Mutations in a minibinder against a Pirellulaceae response regulator

The target was a two-component response regulator protein from Pirellulaceae.

Target sequence: MQSLHVLVIEDDVDFANTLEMTLRASHHHVTVTHNWLSVMAKLRTDDFDLIVADVETPTGNGLTALEFLNQDDAVAKIEKVFVTGRDDAETMRRCREMNAAYLHKTPRVFAELDEFVRSICNTPARVHA

Starting minibinder: MSRKLKAEVFTFPRVDENGEPYDRVFTFLWREDAEPDDGAIIIRERVYPDGTVVLDRVLVLNQ

The predicted pose of the binder on its target:
Amino acid sequence: MQSLHVLVIEDDVDFANTLEMTLRASHHHVTVTHNWLSVMAKLRTDDFDLIVADVETPTGNGLTALEFLNQDDAVAKIEKVFVTGRDDAETMRRCREMNAAYLHKTPRVFAELDEFVRSICNTPARVHA
Amino acid sequence: MSRKLKAEVFTFPRVDENGEPYDRVFTFLWREDAEPDDGAIIIRERVYPDGTVVLDRVLVLNQ
Repeated sequence: MQSLHVLVIEDDVDFANTLEMTLRASHHHVTVTHNWLSVMAKLRTDDFDLIVADVETPTGNGLTALEFLNQDDAVAKIEKVFVTGRDDAETMRRCREMNAAYLHKTPRVFAELDEFVRSICNTPARVHA
Repeated sequence: MSRKLKAEVFTFPRVDENGEPYDRVFTFLWREDAEPDDGAIIIRERVYPDGTVVLDRVLVLNQ
């Protein structure tokens, strides 16, 4: 099984811990951050295959901040999945514009995340034709 | 009550659309007495080896 390096962006510590445990149970390397300054610090020091981000933050800036970072081509190449309680069309559109997957926060979200991550592991990174 | 700003600079080596190297520079500015995400200003620039600076974008994080 391929191991990914995953960056989790989630300010709710309990939810972040559950995301982390779910991913680690599938043998991925997980880094958890709770604010955007910490995100930048980790992006500076480490390389990541996947960003798991909650777009609902107390500041209301989570999606906007990631959109801002995503305008950098290197950040744009990192696979992204958003995990959120929002289900409105605008949120889904913004996720699609970043080429990011979207998962709604339901009791099944952890299983859905694990399944999404497995789909990434099965996609060849250098297939160009 | 003086309100001081803190700054943190993050630099990433990149290659532009013409194959020229540059540094992608993010500067975070936030109030010393606030959480970093609360009202922070994030400045994104390209800095070329010859000293040319191109300001790409500025974002203000709000509540």

All structures were predicted, and every binding outcome was computed from them rather than measured.

The first design made F26G in the binder's second strand, where Phe26 had rested against the target's Met40, Phe68 and Leu69. The mutation should come out behind the parent sequence (the best design so far) if tested. No reliable complex was predicted, probably because glycine left that hydrophobic patch uncovered.

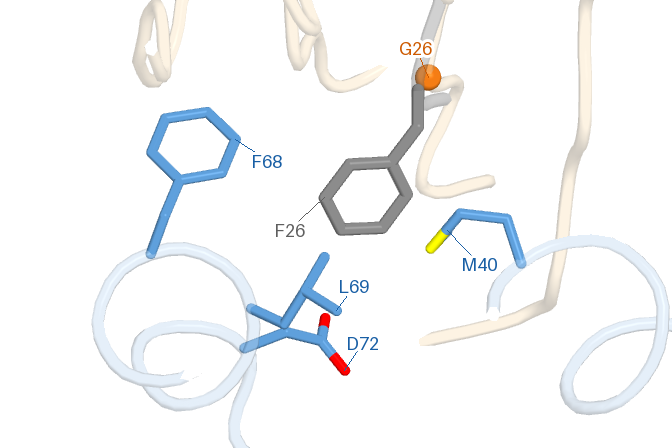
F26G laid onto the parent's pose, with the old side chain gray, the new residue orange and the target's Met40, Phe68, Leu69 and Asp72 blue. These views use one predicted model apiece and draw its polar contacts as dashes; only those that persist from model to model count as bonds in the text.

The next design combined P36D, R57M and L61S. The binder's Pro36 had touched target Leu37, Arg57 had lain against target Phe68, and Leu61 had grazed target Ala65. Together the mutations decreased predicted affinity, and the binder could not be placed with confidence. Putting polar residues beside two nonpolar contacts may have been costly, but no single mutation could be blamed.

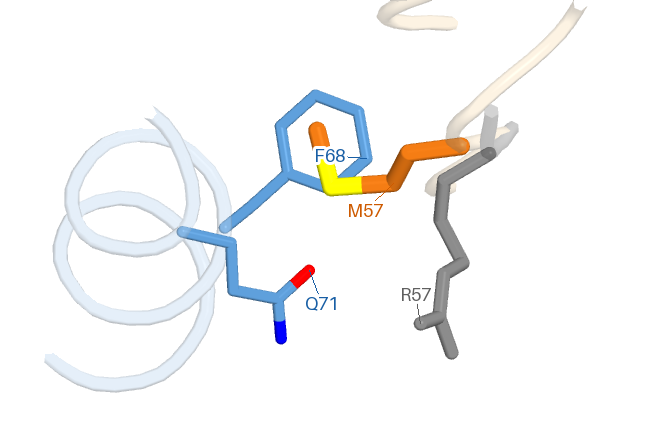
R57M laid onto the parent's pose, near target Phe68 and Gln71.

N62D changed a binder loop residue that had only brushed the target's Thr59 and Asn61. The variant was expected to bind about as well as the parent sequence. Asp62 made a backbone hydrogen bond to target Asn61, while binder Glu8 lost its salt bridge to target Arg44. These changes may have offset each other, and the parent was retained.

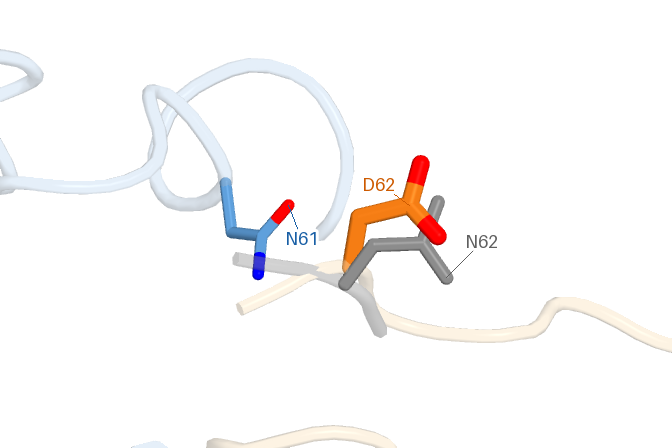
N62D beside target Asn61.

F26Y added a hydroxyl to the binder ring that covered the target's Met40, Phe68 and Leu69. In a test, it should come out ahead of the parent sequence. Tyr26 kept those contacts and hydrogen-bonded to target Asp72, while the binder's Leu59 and Leu61 settled against target Thr64 and Ala65, respectively. Tyrosine seemed to suit a hydrophobic patch with an acidic rim, and it was carried forward.

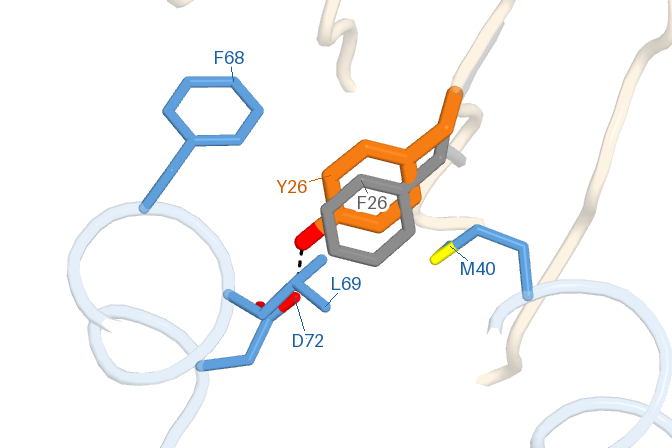
F26Y among the target's Met40, Phe68, Leu69 and Asp72.

F12M and R44F came together. In the binder's first strand, Phe12 had contacted the target's Met40, Leu43 and Arg44. In the third, the binder's own Arg44 had leaned on target Phe68 and Gln71, hydrogen-bonding to the former's backbone and to the latter. The pair sharply decreased predicted affinity, and no dependable pose emerged. Losing one ring or crowding in another could each have been responsible.

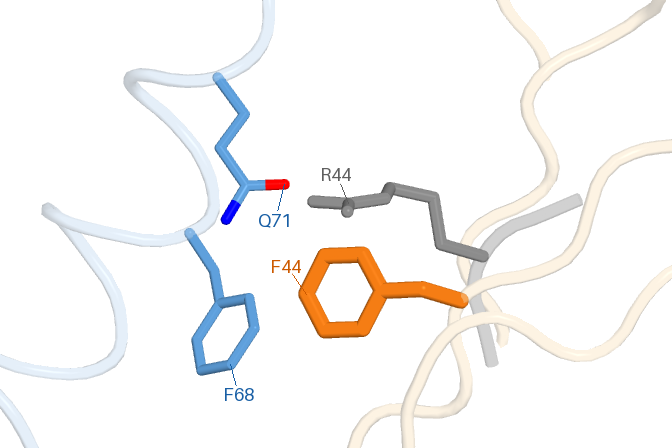
R44F in the binder, near target Phe68 and Gln71.

I42V and R57S shortened side chains in the binder's third and fourth strands, both of which had touched target Phe68. The variant was predicted to bind more tightly than the parent sequence. Val42 and Ser57 still reached Phe68, and binder Asp37 gained a backbone hydrogen bond to target Asn61. Smaller residues may have let the sheet fit around the ring more easily, though their shares were not separated. Both were kept.

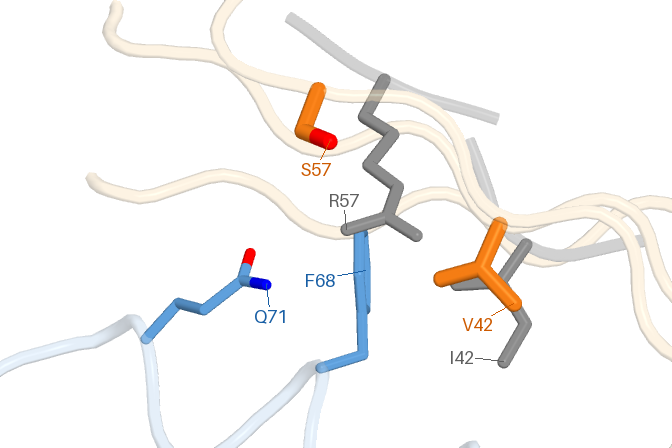
I42V and R57S near target Phe68 and Gln71.

N18D, R24D and N62A followed. The binder's Asn18 had no lasting contact, Arg24 had formed a salt bridge with target Asp72, and Asn62 had made a backbone hydrogen bond to target Asn61. If tested, the design should fall far behind the parent sequence. Its pose was uncertain. Repulsion between the new Asp24 and target Asp72 was a plausible cause, but the other mutations could have contributed.

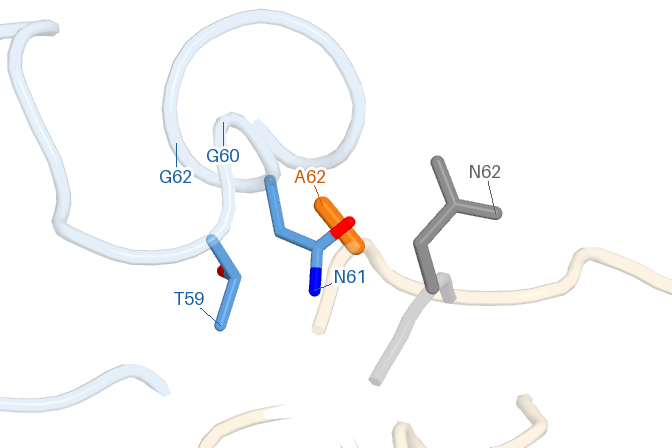
N62A laid onto the parent's pose, beside the target's Thr59, Gly60, Asn61 and Gly62.

E8V replaced a first-strand binder glutamate that had lain against target Leu37. The change left predicted affinity essentially unaltered. Val8 made no steady contact, suggesting that the glutamate's contact had been worth little. The mutation was not adopted.

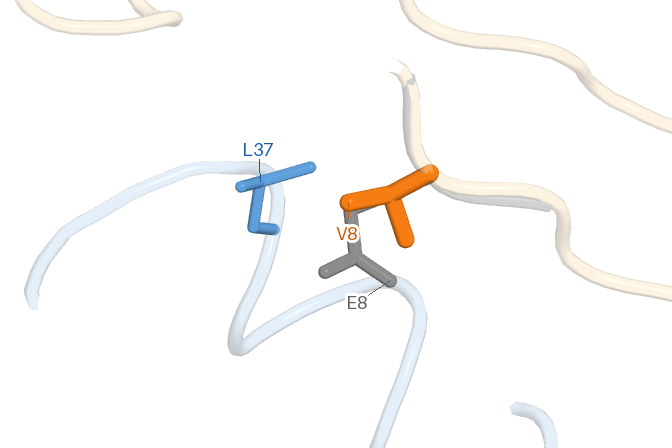
E8V near target Leu37.

The next design carried R14Y, D37E and L61H. Binder Arg14 had paired with target Asp72 and touched Ala74. Binder Asp37 had sat against the target's Asn35 and Trp36, with backbone hydrogen bonds involving Trp36 and Asn61, and binder Leu61 had also touched that Asn61. The variant was expected to bind far less tightly than the parent sequence. No convincing complex was modelled. Losing the salt bridge or lengthening a closely fitted aspartate might explain this, but neither was isolated.

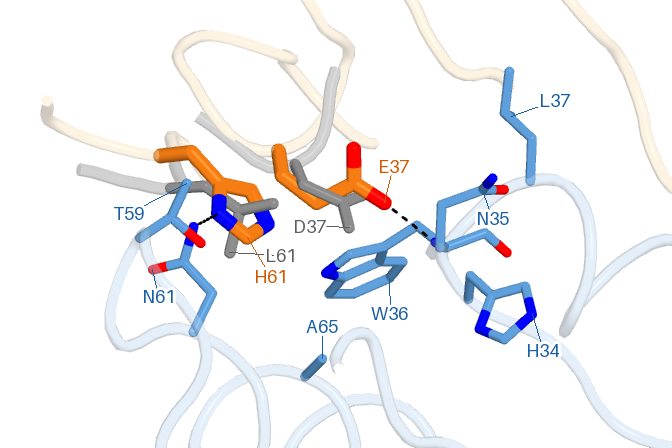
D37E and L61H near target residues including Asn35, Trp36, Asn61 and Ala65.

Y26F, D38P and N62D were then combined. Binder Tyr26 had covered the hydrophobic patch and bonded to target Asp72, while Asp38 had touched target Thr59 and Asn62 had bonded to target Asn61. The design should trail the parent sequence if tested. Phe26 kept the patch but lost the hydrogen bond, Pro38 met target Gly60, and Asp62 had no steady partner. Binder Ser57 traded target Phe68 for a bond to Gln71, and the binder's Asp37 and Arg44 lost their bonds to target Asn61 and Phe68, respectively. The result agreed with a preference for tyrosine, though the loop mutations could also have mattered.

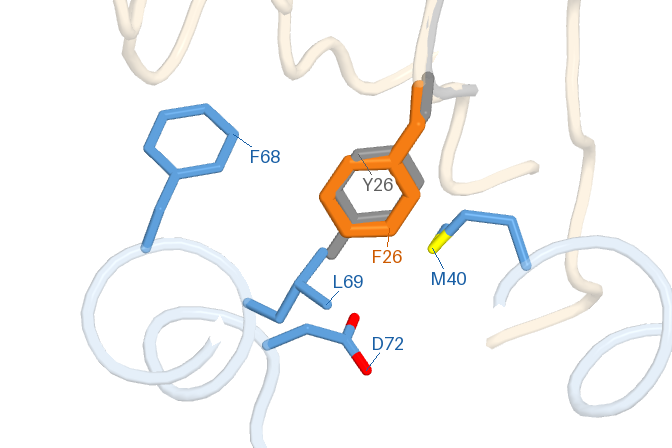
Y26F beside the target's Met40, Phe68, Leu69 and Asp72.

V60R changed a residue in the binder's fourth strand that had no stable contact with the target. It made no real difference to predicted affinity. Arg60 also stayed clear of the interface, which probably explained the tolerance, and the parent sequence stood.

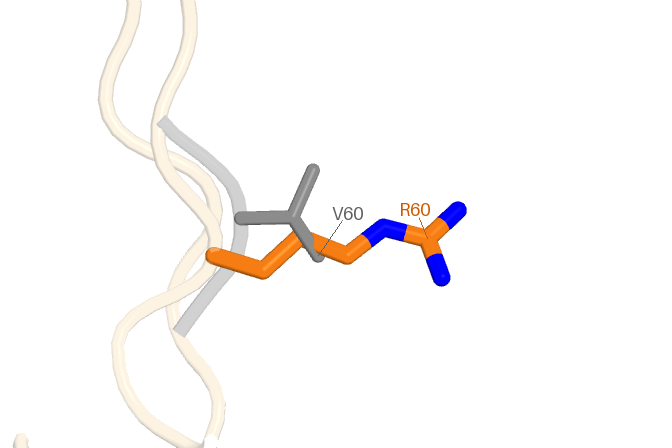
V60R, with no target residue close enough to be drawn.

R44S shortened the binder arginine that had lain on target Phe68 and hydrogen-bonded to its backbone and to target Gln71. The variant was predicted to bind more tightly than the parent sequence. Ser44 kept only the contact with Phe68, and binder Ser57 took up a bond to Gln71. Elsewhere, the binder's Tyr26 and Asp37 lost their bonds to target Asp72 and Asn61, and Leu59 left target Thr64. The contacts did not explain the gain, although shedding a long, flexible side chain may have eased the fit. Ser44 was carried forward.

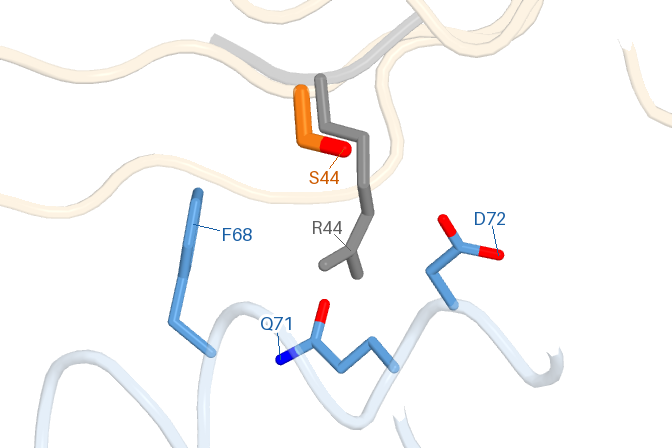
R44S in the binder, near the target's Phe68, Gln71 and Asp72.

Y26D and V42I altered two binder residues that touched target Phe68, with Tyr26 also covering Met40 and Leu69. In a test, the pair should come out far behind the parent sequence. The prediction gave no trustworthy pose. Since isoleucine had been accommodated in earlier designs, the likelier culprit was Asp26, a short, charged residue facing nonpolar side chains and the target's acidic Asp72.

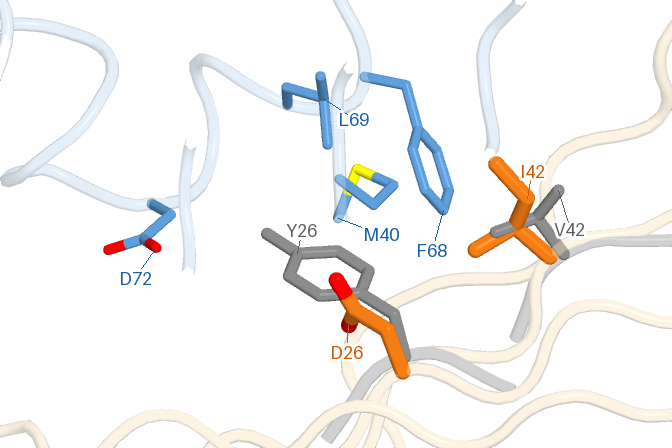
Y26D and V42I laid onto the parent's pose, near the target's Met40, Phe68, Leu69 and Asp72.

Y26F was next paired with L59Y. Binder Tyr26 had covered the same patch, and Leu59, in the fourth strand, had touched target Phe68. The mutations greatly decreased predicted affinity. Yet Phe26 held the patch and touched target Asp72, and Tyr59 reached the target's Thr64, Ala65 and Phe68. Binder Arg24 also regained its salt bridge to Asp72, and Asn62 bonded to the backbone of target Gly60. These added contacts did not account for the loss. Strain from the bulkier Tyr59 was possible, as was a cost from removing the hydroxyl at 26.

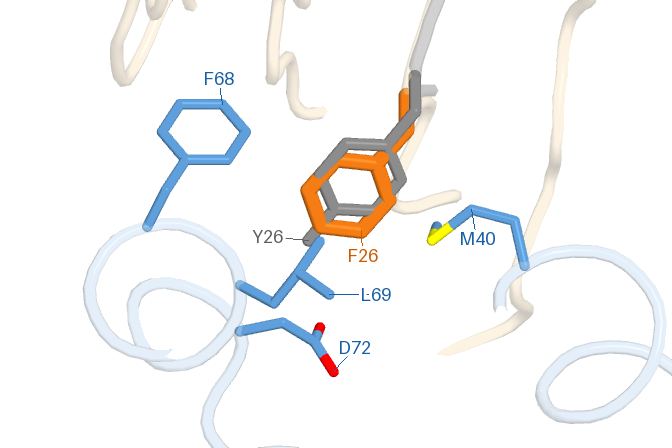
Y26F against the target's Met40, Phe68, Leu69 and Asp72.

T11P changed a first-strand binder residue that had just skimmed target Arg44. The variant was expected to bind about as well as the parent sequence. Pro11 lay against that arginine and made a backbone hydrogen bond to it, but the closer contact brought no evident benefit, and the parent was unchanged.

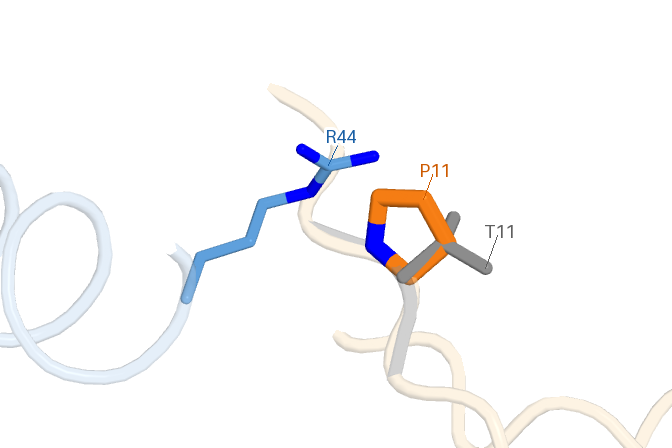
T11P beside target Arg44.

V58T replaced a fourth-strand binder valine that had only grazed target Phe68. If tested, it should finish level with the parent sequence. Thr58 grazed the ring too, so a polar group of similar shape seemed harmless at this margin. It was not kept.

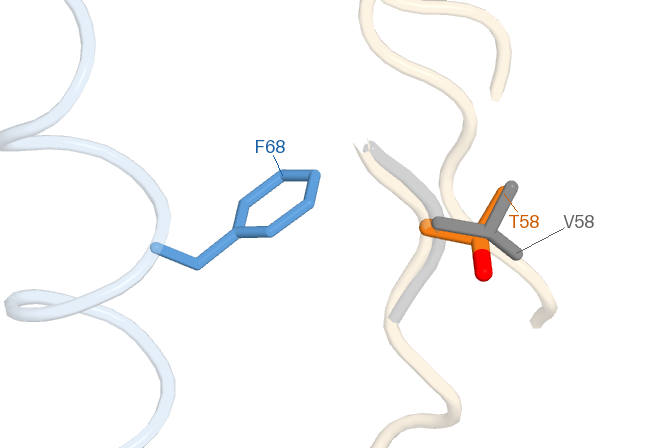
V58T near target Phe68.

D33G removed a binder loop side chain with no persistent target contact. The change did not appreciably alter predicted affinity. Gly33 also stayed away from the target, suggesting that neither charge nor flexibility mattered much there, and the parent was retained.

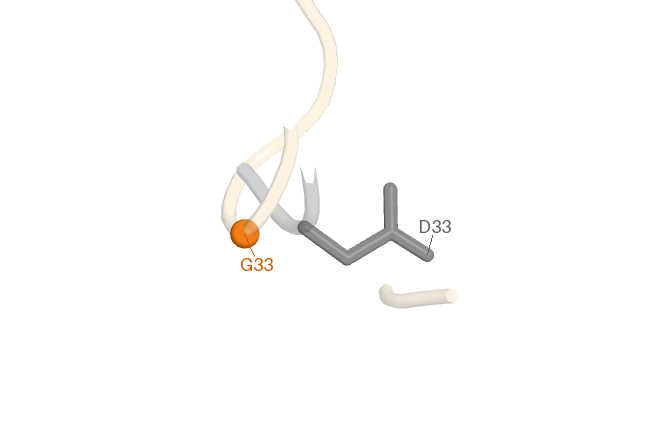
D33G, with no target residue within drawing distance.

Y26R came with N62S. Binder Tyr26 had rested on the target's Met40, Phe68 and Leu69, and Asn62 on target Thr59. The variant was predicted to bind far less tightly than the parent sequence, and its position on the target was unresolved. Arginine might have complemented target Asp72, but probably could not replace a ring on the hydrophobic patch. A contribution from Ser62 could not be excluded.

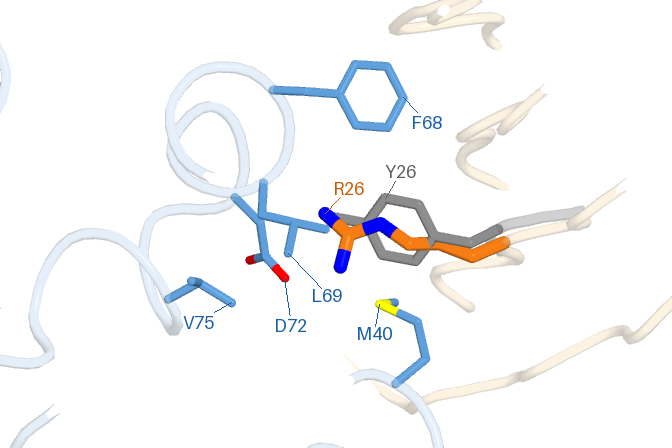
Y26R laid onto the parent's pose, near the target's Met40, Phe68, Leu69, Asp72 and Val75.

Another design combined T11P, E35D and S44A. The binder's Thr11 had brushed target Arg44, Glu35 had no steady partner, and Ser44 had touched target Phe68. The combination should come out ahead of the parent sequence if tested. Pro11 again touched and bonded to target Arg44, Asp35 grazed target Thr59, Ala44 stayed on Phe68, and binder Arg24 came against target Asp72. Because T11P alone had been neutral, the gain probably involved one or both of the other mutations, with a small nonpolar alanine plausibly suiting the ring. All three were kept.

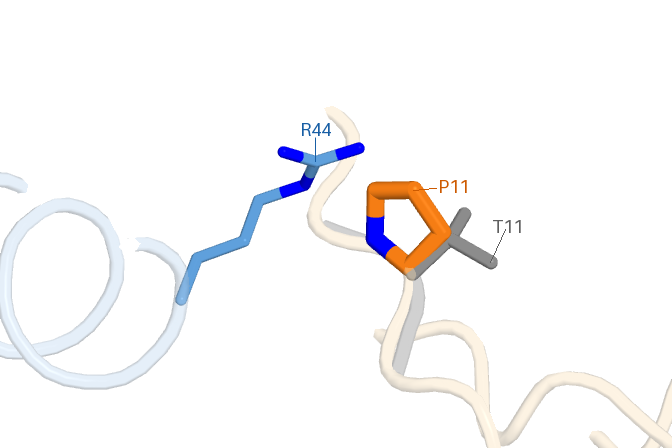
T11P against target Arg44.

That design was the best overall, with a confidently modelled interface and much stronger predicted binding than the starting minibinder. It differed from the start by T11P, F26Y, E35D, I42V, R44A and R57S.

Final minibinder: MSRKLKAEVFPFPRVDENGEPYDRVYTFLWREDADPDDGAIVIAERVYPDGTVVLDSVLVLNQ

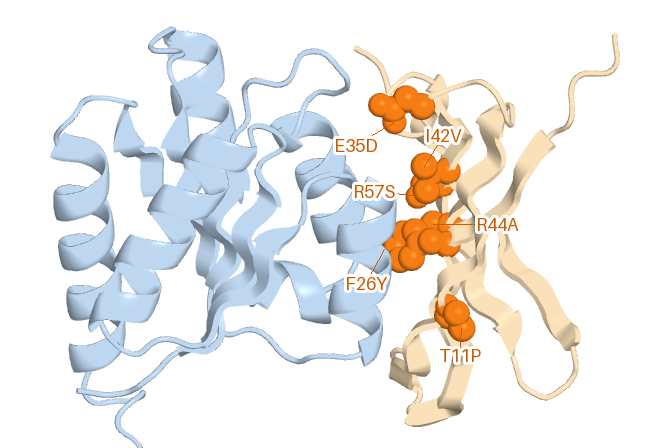
The final complex, with the target pale blue, the binder pale orange and side chains that differ from the start shown as orange spheres.

The predictions favored an aromatic binder face over the target's hydrophobic helical surface. Position 26 needed a ring on target Met40, Phe68 and Leu69, preferably tyrosine, although its bond to Asp72 did not persist. The binder's Phe10, Phe12, Phe28 and Trp30 between them covered the target's Leu37, Met40, Ala41, Leu43 and Arg44, but none was mutated alone. Around target Phe68, the predictions favored small residues: valine at binder position 42, alanine or serine at 44, and serine at 57, with leucine retained at 59. At the edges, they supported keeping binder Arg14 and Arg24 near target Asp72, and Asp37 against target Trp36, though that evidence came from combined mutations. Binder positions 8, 33, 58 and 60 tolerated the substitutions tried. The changes to avoid, again mostly inferred from combinations, were glycine or a charged residue at 26, an acid facing target Asp72, and bulky rings at binder positions 44 or 59.